# Nanobody design against an actinomycete SUKH protein

The target was a SUKH superfamily protein from Actinomycetes, possibly a single domain of it. Its binding site lay toward the C-terminus, across strands, a helix and the adjoining loops.

Target sequence: MTVVDERERRRAAGSVARCLMWSAERIAQDNTRFRGSVDFAELYMPFDPLVFFSDAGNGDQFAVVMRGNREVYVWNHEDDSRTWVAPTVLRFLEEWMTGRLKV

Starting nanobody (VHH): EVQLQESGGGLVQAGGSLRLSCAASGRTSSIVYMGWFRQAPGKEREFVAEINWSSGTTYYADSVKGRFTISRDNAKNTVYLQMNSLKPEDTAVYYCAAFTNSSSLYSYWGQGTQVTVSS

Co-folded model of the target and the binder:
């Protein structure tokens, strides 16, 4: 892998992230709301260490683990499952953009 | 359809090494990524390592970086996990998994191989 390849991948990921990821303001607001909800606390296991950053559709949401690696999980709101999706946000964006990642 | 079979698990003392293998069969031309995951008793399954089948690009969980190496032999349709400097917290069932161009996530899983690291 070359330095040029990595920089090109970062540029492409930045453009896709703008289209697919929530704004920083929304990330802060929605994660606070989710954790502060009495209804969610009655229905779901604690969300830590996941930080939600995008919609997966139908109420399901993508989250990143905010310690160490930024691994990506999808949260299924119907059964509270947390399914591993990708080892990094970059790898997630690559697969999401190409349509290979289906949740 | 892809079938996966792990091997190479066992008992090893802390500080030791072990090499896991995972042989893939079936529609192996569809494989995009191969990965290793692990599950310790009473814990959720966690990511260990992943390799892009065509490019050889690798990713590792922070807990194993510098100690574990994923590699592949495309001619044998086999992925390996070299585990060095093993710690008791590495004790788990290790699963091989495949992400294919027709699957929605890592959809193909082996049955697992036990790794036990004694102190």
């Amino acid at each position: 892998m070359t330095v040029v390849d990595e920089r090109e991948r970062r540029r492409a990921a930045g453009s896709v992230a703008r289209c697919l990821m929530w704004s920083a303001e929304r990330i802060a607001q929605d994660n606070t709301r989710f954790r502060g909800s009495v209804d969610f606390a009655e229905l779901y296991m604690p969300f830590d260490p996941l930080v939600f950053f995008s919609d997966a559709g139908n109420g399901d949401q993508f989250a990143v683990v905010m310690r160490g690696n930024r691994e990506v999980y999808v949260w299924n709101h119907e059964d509270d499952s947390r399914t591993w999706v990708a080892p990094t946000v970059l790898r997630f964006l690559e697969e999401w953009m190409t349509g290979r990642l289906k949740v | 359809e892809v079938q996966l079979q792990e091997s190479g698990g066992g008992l090893v003392q802390a500080g030791g090494s072990l090499r896991l293998s995972c042989a893939a069969s079936g529609r192996t031309s569809s494989i995009v990524y191969m990965g290793w995951f692990r599950q310790a008793p009473g814990k959720e399954r966690e990511f260990v390592a992943e390799i892009n089948w065509s490019s050889g690009t690798t990713y590792y969980a922070d807990s194993v970086k510098g100690r574990f190496t994923i590699s592949r032999d495309n001619a044998k349709n086999t992925v390996y996990l070299q585990m060095n400097s093993l710690k008791p917290e590495d004790t788990a069932v290790y699963y091989c998994a495949a992400f294919t161009n027709s699957s929605s996530l890592y959809s193909y899983w082996g049955q697992g191989t036990q790794v036990t690291v004694s102190s």

All structures and outcomes here were computed predictions, and none was measured. Residues are numbered sequentially along each chain, without an antibody numbering scheme.

In the starting design, the binder's framework residues Phe37 and Phe47 joined its CDR3 residue Tyr106 around target Trp84. Binder Tyr33, Glu50 and Tyr59 surrounded target Arg91, while CDR3 reached the target's C-terminal tail. Each step was made on the current lead, initially this design, and compared with it.

## Framework position 59 and the CDR3 edge

Step 1, Y59F+S104T, ranked worse and was not kept. Binder Tyr59 had rested against target Pro87, Thr88 and Arg91, and binder Ser104 had shared a backbone hydrogen bond with target Lys102. The variant could not be placed reliably on the target, so the cost of removing the tyrosine hydroxyl could not be separated from that of branching residue 104.

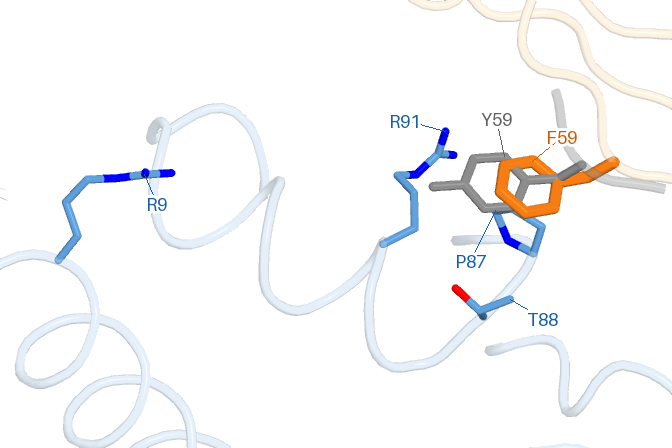
Y59F near target Arg9, Pro87, Thr88 and Arg91, with the old side chain gray, the new one orange and target residues blue. Each close-up shows one of several predicted models, with close polar atoms joined by dashes; a bond that most other predictions lack is treated as absent in the text.

Step 2, Y59M+L105H, was predicted to weaken binding and was dropped. It replaced the binder's ring at 59 with a flexible chain and put a polar residue at 105, where leucine had met target Val85 and Leu101. No dependable complex emerged, but either substitution could have spoiled nonpolar packing.

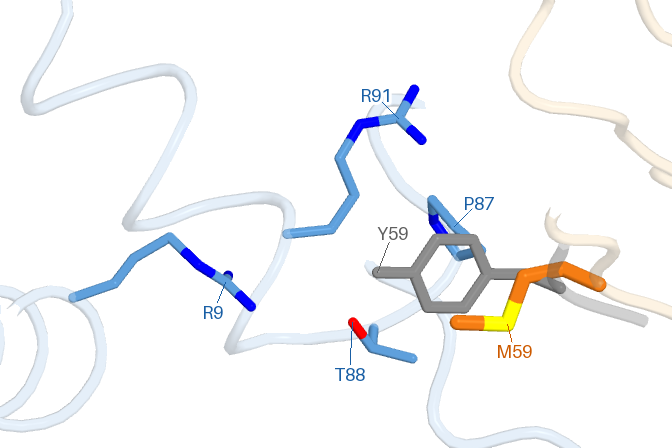
Y59M beside target Pro87, Thr88 and Arg91.

With S104I in step 3, the modelled interaction got stronger, and the variant became the current lead. The serine's backbone bond to target Lys102 disappeared, and the isoleucine only grazed target Val85. Binder Asp62 also lost its contact with target Gly68 and its bond to the backbone of target Asn69. These contacts did not explain the gain.

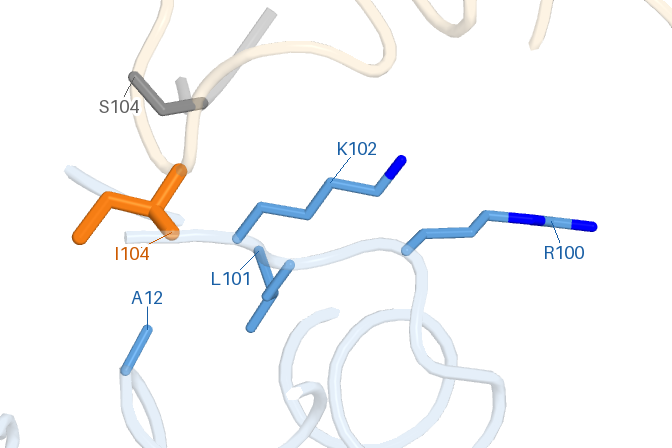
S104I with target Ala12, Arg100, Leu101 and Lys102.

## CDR1 and its neighbors around the target helix

Step 4, Y33L+L105I, ranked far worse and was discarded. Binder Tyr33 had lain against target Arg91 and Glu95, hydrogen-bonding to the glutamate, while binder Leu105 now sat on target Thr83 and Val85. Leucine at 33 offers neither a ring nor a side-chain donor, and isoleucine at 105 branches closer to the backbone. Either might have mattered, but the variant had no trustworthy binding geometry.

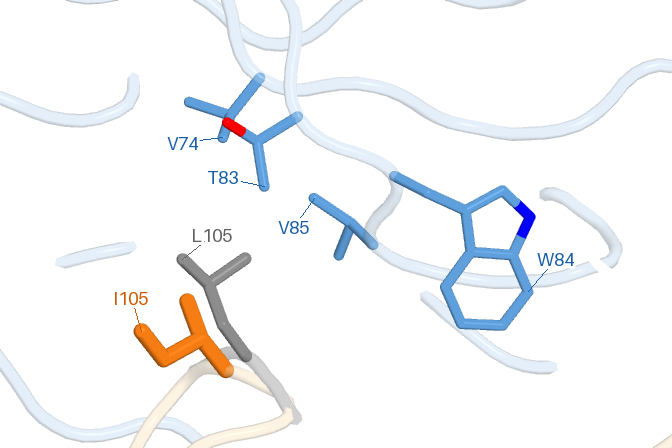
L105I overlaid on the earlier design's pose, with target Val74, Thr83, Trp84 and Val85.

Step 5, Y33F+Y59F, was expected to reduce affinity sharply, so the current lead stood. Both binder positions kept their rings and lost only their hydroxyls, including the one that had bonded to target Glu95. The complex became uncertain, suggesting that a ring alone was insufficient at one or both positions on this charged face of the helix.

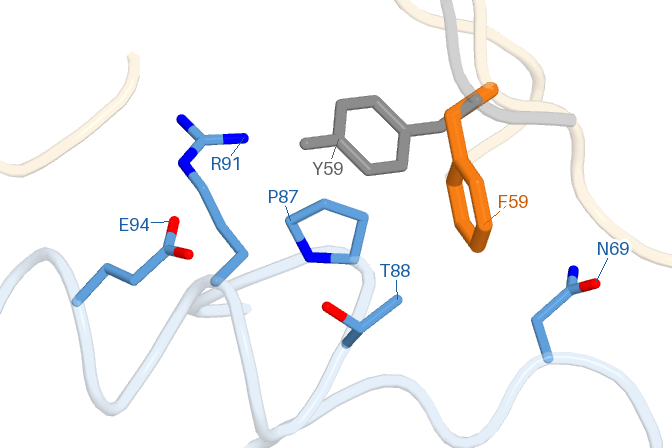
Y59F among target Asn69, Pro87, Thr88, Arg91 and Glu94.

V32I+S103G, in step 6, was computed to be highly unfavorable and was set aside. Binder Val32 had only brushed target Glu95, and binder Ser103 had no lasting partner, so the old contacts explained little, and no reliable new ones were available. A bulkier CDR1 residue or a more flexible CDR3 may have altered loop shape.

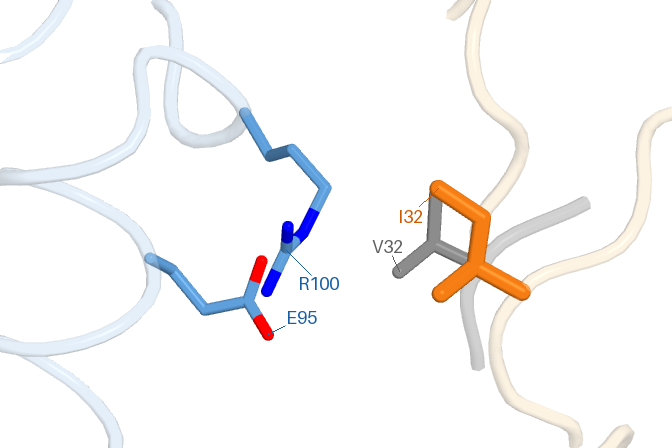
V32I near target Glu95 and Arg100.

## The CDR loops between helix and tail

Step 7, F99Q+I104A, ranked about the same and was not adopted. In CDR3, Phe99 had made only glancing contact with target Arg91, whereas Gln99 hydrogen-bonded to it and leaned on target Leu101. Binder Ala104 met target Trp96 and recovered the backbone bond to target Lys102. A richer set of contacts thus brought no net predicted benefit.

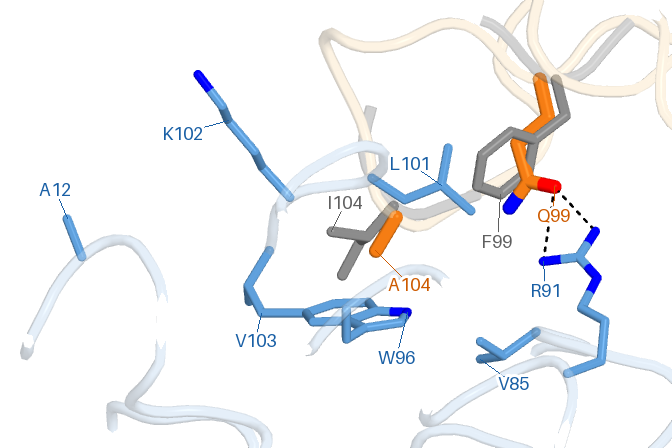
F99Q+I104A with target Val85, Arg91, Trp96, Leu101 and Lys102.

N101P in step 8 left predicted binding essentially unchanged, and the current lead kept its asparagine. Neither residue held a persistent contact with the target. This point in CDR3 apparently tolerated proline's restricted backbone without profiting from it.

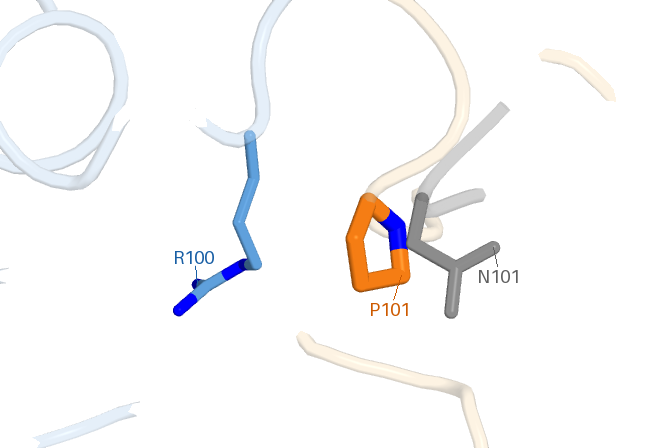
N101P near target Arg100.

Step 9 tested Y33D, and the modelled interaction got much weaker, so the tyrosine stayed. Its ring had spanned target Arg91 and Glu95, while the aspartate variant found no convincing placement. A carboxylate might seem suited to the arginine, but aspartate is short, lacks a broad packing face and could be repelled by the glutamate.

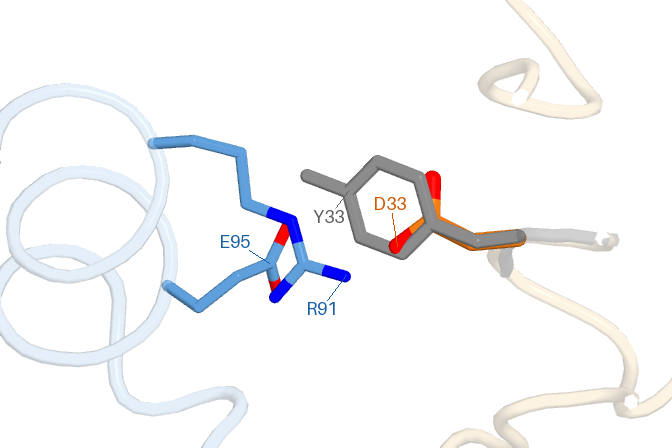
Y33D overlaid on the earlier design's pose, beside target Arg91 and Glu95.

Step 10, F99N, was predicted to strengthen binding and gave the new current lead. In place of the phenylalanine's marginal contact with target Arg91, binder Asn99 hydrogen-bonded to target Arg100. That arginine also gained contact with binder Val32 and hydrogen bonds to the backbones of binder Thr100 and Ser103. The small polar side chain plausibly let it settle against the loops, outweighing the loss of contact between binder Tyr33 and target Glu95.

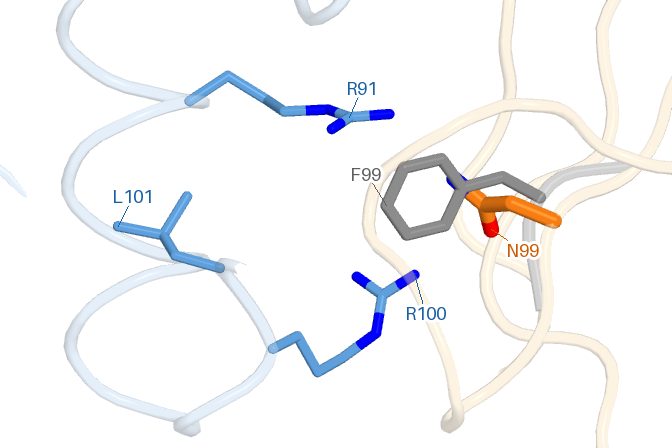
F99N with target Arg91, Arg100 and Leu101.

## The framework around target Pro87 and Arg91

E50Q, in step 11, ranked far worse and was rejected. Binder Glu50, at the edge of CDR2, had touched target Pro87 and formed a salt bridge with target Arg91. Glutamine has nearly the same shape but no charge, and the variant could not be positioned with confidence. This pointed to the charge pair as an anchor.

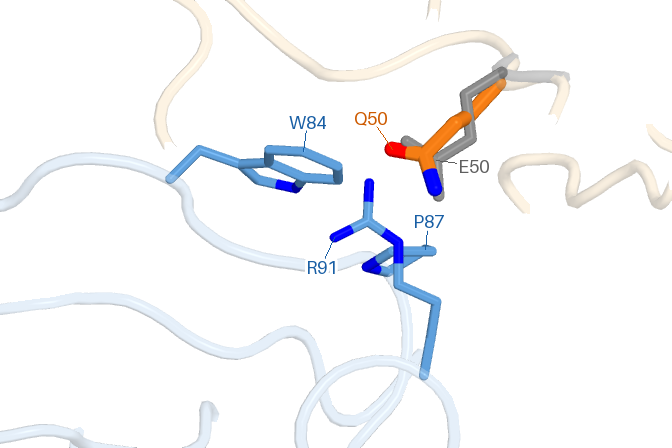
E50Q overlaid on the earlier design's pose, with target Trp84, Pro87 and Arg91.

Step 12, Y59H, was computed to be roughly neutral and was not carried forward. Binder Tyr59 had by then acquired a hydrogen bond to target Arg9. Histidine lost it but still lay against target Pro87 and Arg91, suggesting that this bond was dispensable and a smaller polar ring could serve.

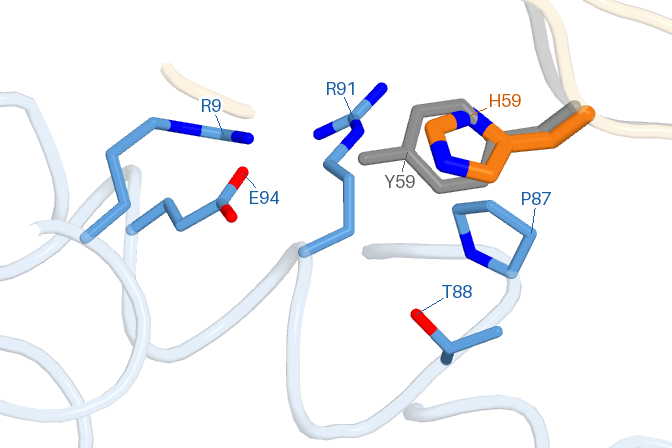
Y59H among target Arg9, Pro87, Thr88, Arg91 and Glu94.

## Across the target's strand, helix and tail

Step 13, N101S+L105G, was expected to reduce affinity greatly and was dropped. Binder Asn101 had only skimmed target Arg100, whereas binder Leu105 had covered target Thr83, Val85 and Val103. The variant's binding mode was unresolved. Since position 101 had tolerated proline, removing the leucine side chain was the likelier cause, though the pair did not isolate it.

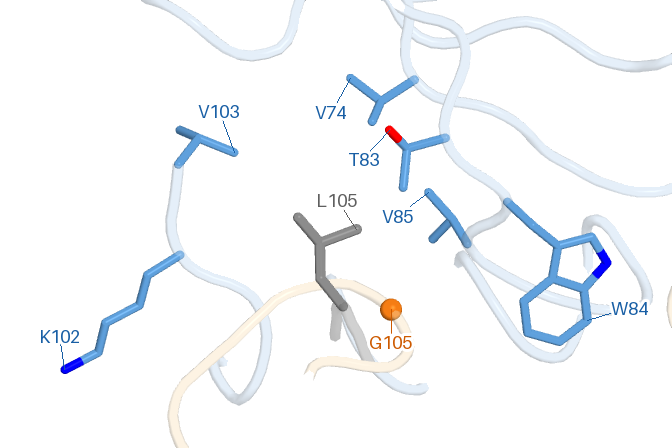
L105G with target Thr83, Trp84, Val85 and Val103.

Step 14, Y33W+I104S, was expected to enhance affinity, and both substitutions entered the current lead. Binder Trp33 kept the tyrosine's contact with target Arg91 and restored a hydrogen bond to target Glu95. Binder Ile104 had by this stage lain against target Val85, Glu95 and Val103, with a backbone bond to Lys102. Serine kept that bond and added hydrogen bonds to target Glu95 and the backbones of target Arg100 and Lys102. The backbone of binder Asn101 also bonded to target Lys102, while binder Ser103 let go of target Arg100.

Position 104 had thereby returned to its starting residue. Serine may have suited the loop better once Asn99 was present, or tryptophan may have supplied the gain, so neither could be credited alone.

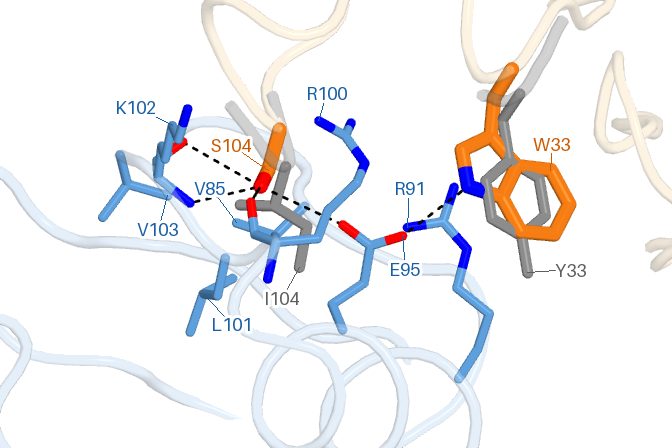
Y33W+I104S with target Arg91, Glu95, Arg100 and Lys102.

With N99W in step 15, the modelled interaction got far weaker, and the asparagine was retained. Tryptophan traded the asparagine's bond to target Arg100 for one to that residue's backbone, and spread over target Val85, Arg91, Glu95 and Leu101. Binder Tyr59 gained contact with target Thr88 but lost a hydrogen bond to Glu94, and binder Asp62 separated from target Asn69. The large ring may have shifted the whole nanobody at the expense of distant contacts.

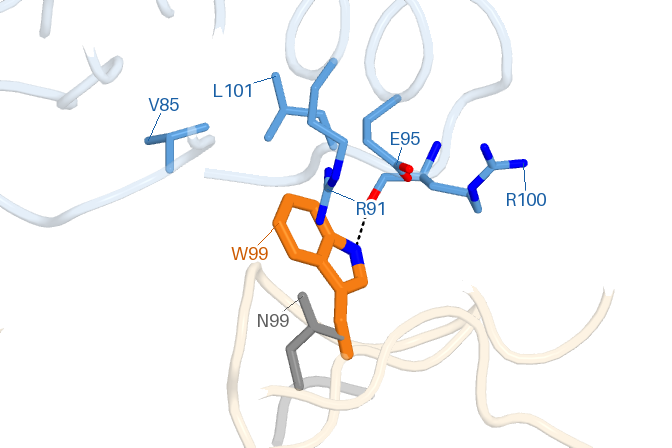
N99W among target Val85, Arg91, Glu95, Arg100 and Leu101.

Step 16, E50A, was computed to be strongly unfavorable, leaving the current lead in place. Alanine could not reproduce the binder glutamate's salt bridge to target Arg91 and offered less surface to target Pro87. No credible complex was obtained, which agreed with the glutamine result in suggesting a need for negative charge.

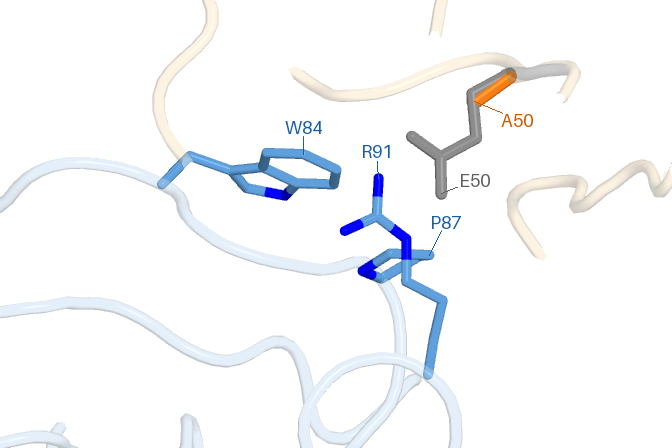
E50A overlaid on the earlier design's pose, beside target Trp84, Pro87 and Arg91.

Step 17, N101F, ranked worse and was not kept. The backbone bond from binder residue 101 to target Lys102 vanished, and the new ring scarcely reached target Arg100. Binder Ser104 also lost its bonds to target Lys102, while it and binder Ser103 gained backbone bonds to target Arg100. Binder Tyr59 lost its bond to target Glu94 as well. The loop seemed to have slipped into a poorer alignment with the tail.

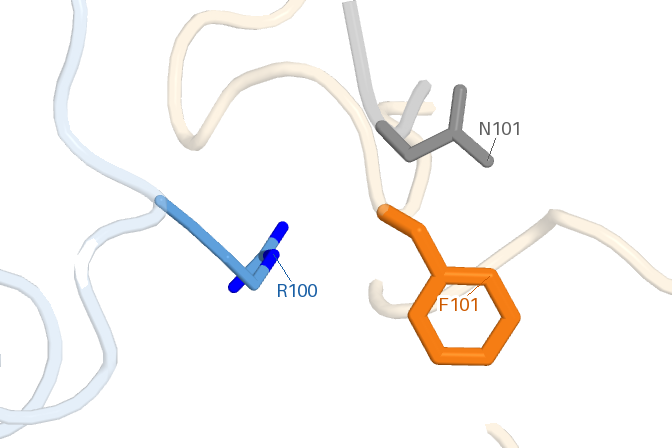
N101F beside target Arg100.

Step 18, W33Y+N99K, was predicted to weaken binding greatly and was discarded. Binder Tyr33 still met target Arg91 but lacked the tryptophan's bond to Glu95. Binder Lys99 formed a salt bridge with that glutamate, giving up the asparagine's bond to target Arg100. Binder Ser104 gained contacts with the tail, but the bonds from binder Tyr59 to target Glu94 and from binder Asn101 to target Lys102 were lost. The new charge pair apparently did not compensate, although either substitution could have been responsible.

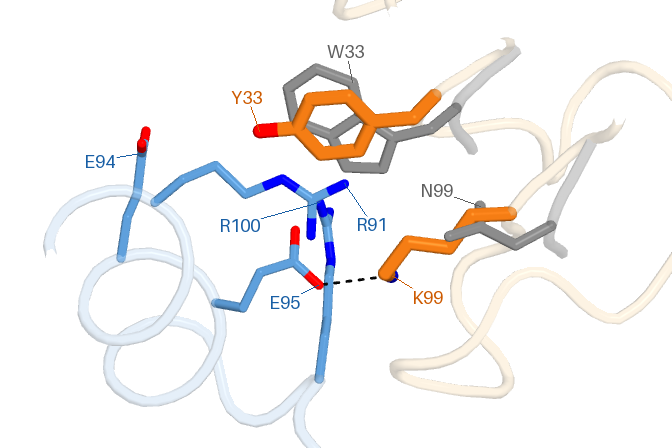
W33Y+N99K with target Arg91, Glu94, Glu95 and Arg100.

## The whole interface

The best design was the current lead from step 14. It differed from the start by Y33W+F99N, since S104I had been reversed. It ranked far better than the starting design, and its interface was predicted with moderate confidence.

Final nanobody: EVQLQESGGGLVQAGGSLRLSCAASGRTSSIVWMGWFRQAPGKEREFVAEINWSSGTTYYADSVKGRFTISRDNAKNTVYLQMNSLKPEDTAVYYCAANTNSSSLYSYWGQGTQVTVSS

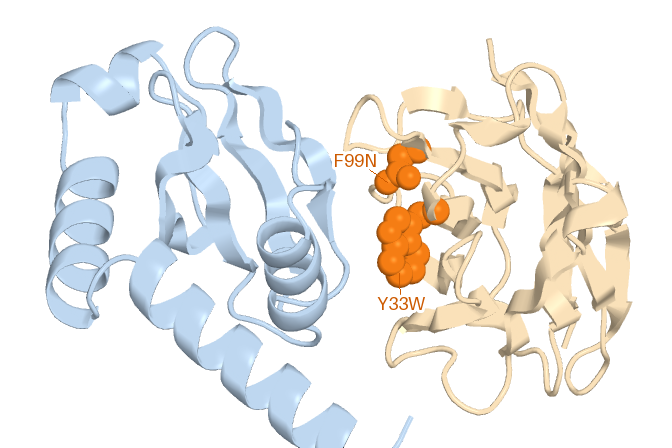
The final complex, with the target pale blue, the binder pale orange and the side chains changed by Y33W+F99N as orange spheres.

The predictions favored a binder that surrounded target Arg91 with a glutamate at position 50 and rings able to hydrogen-bond at 33 and 59. The best design had tryptophan at 33, and tyrosine or histidine served about equally at 59. In CDR3, they favored a small polar asparagine at 99 facing target Arg100, and leucine at 105 over target Val85, although that leucine was only ever replaced in paired substitutions. Binder position 104 accepted several side chains, with serine bonding to the target's tail in the final setting. Binder Phe37, Phe47 and Tyr106 met target Trp84 in both the starting and final designs but were never varied.

The predictions argued against neutralizing binder Glu50, putting aspartate at 33, stripping the hydroxyls from both 33 and 59, or placing bulky aromatics at 99 or 101. Lysine at 99 and glycine at 103 or 105 also fared poorly, though only alongside other substitutions. Extra local contacts were an unreliable guide, especially when they came with losses elsewhere in the interface.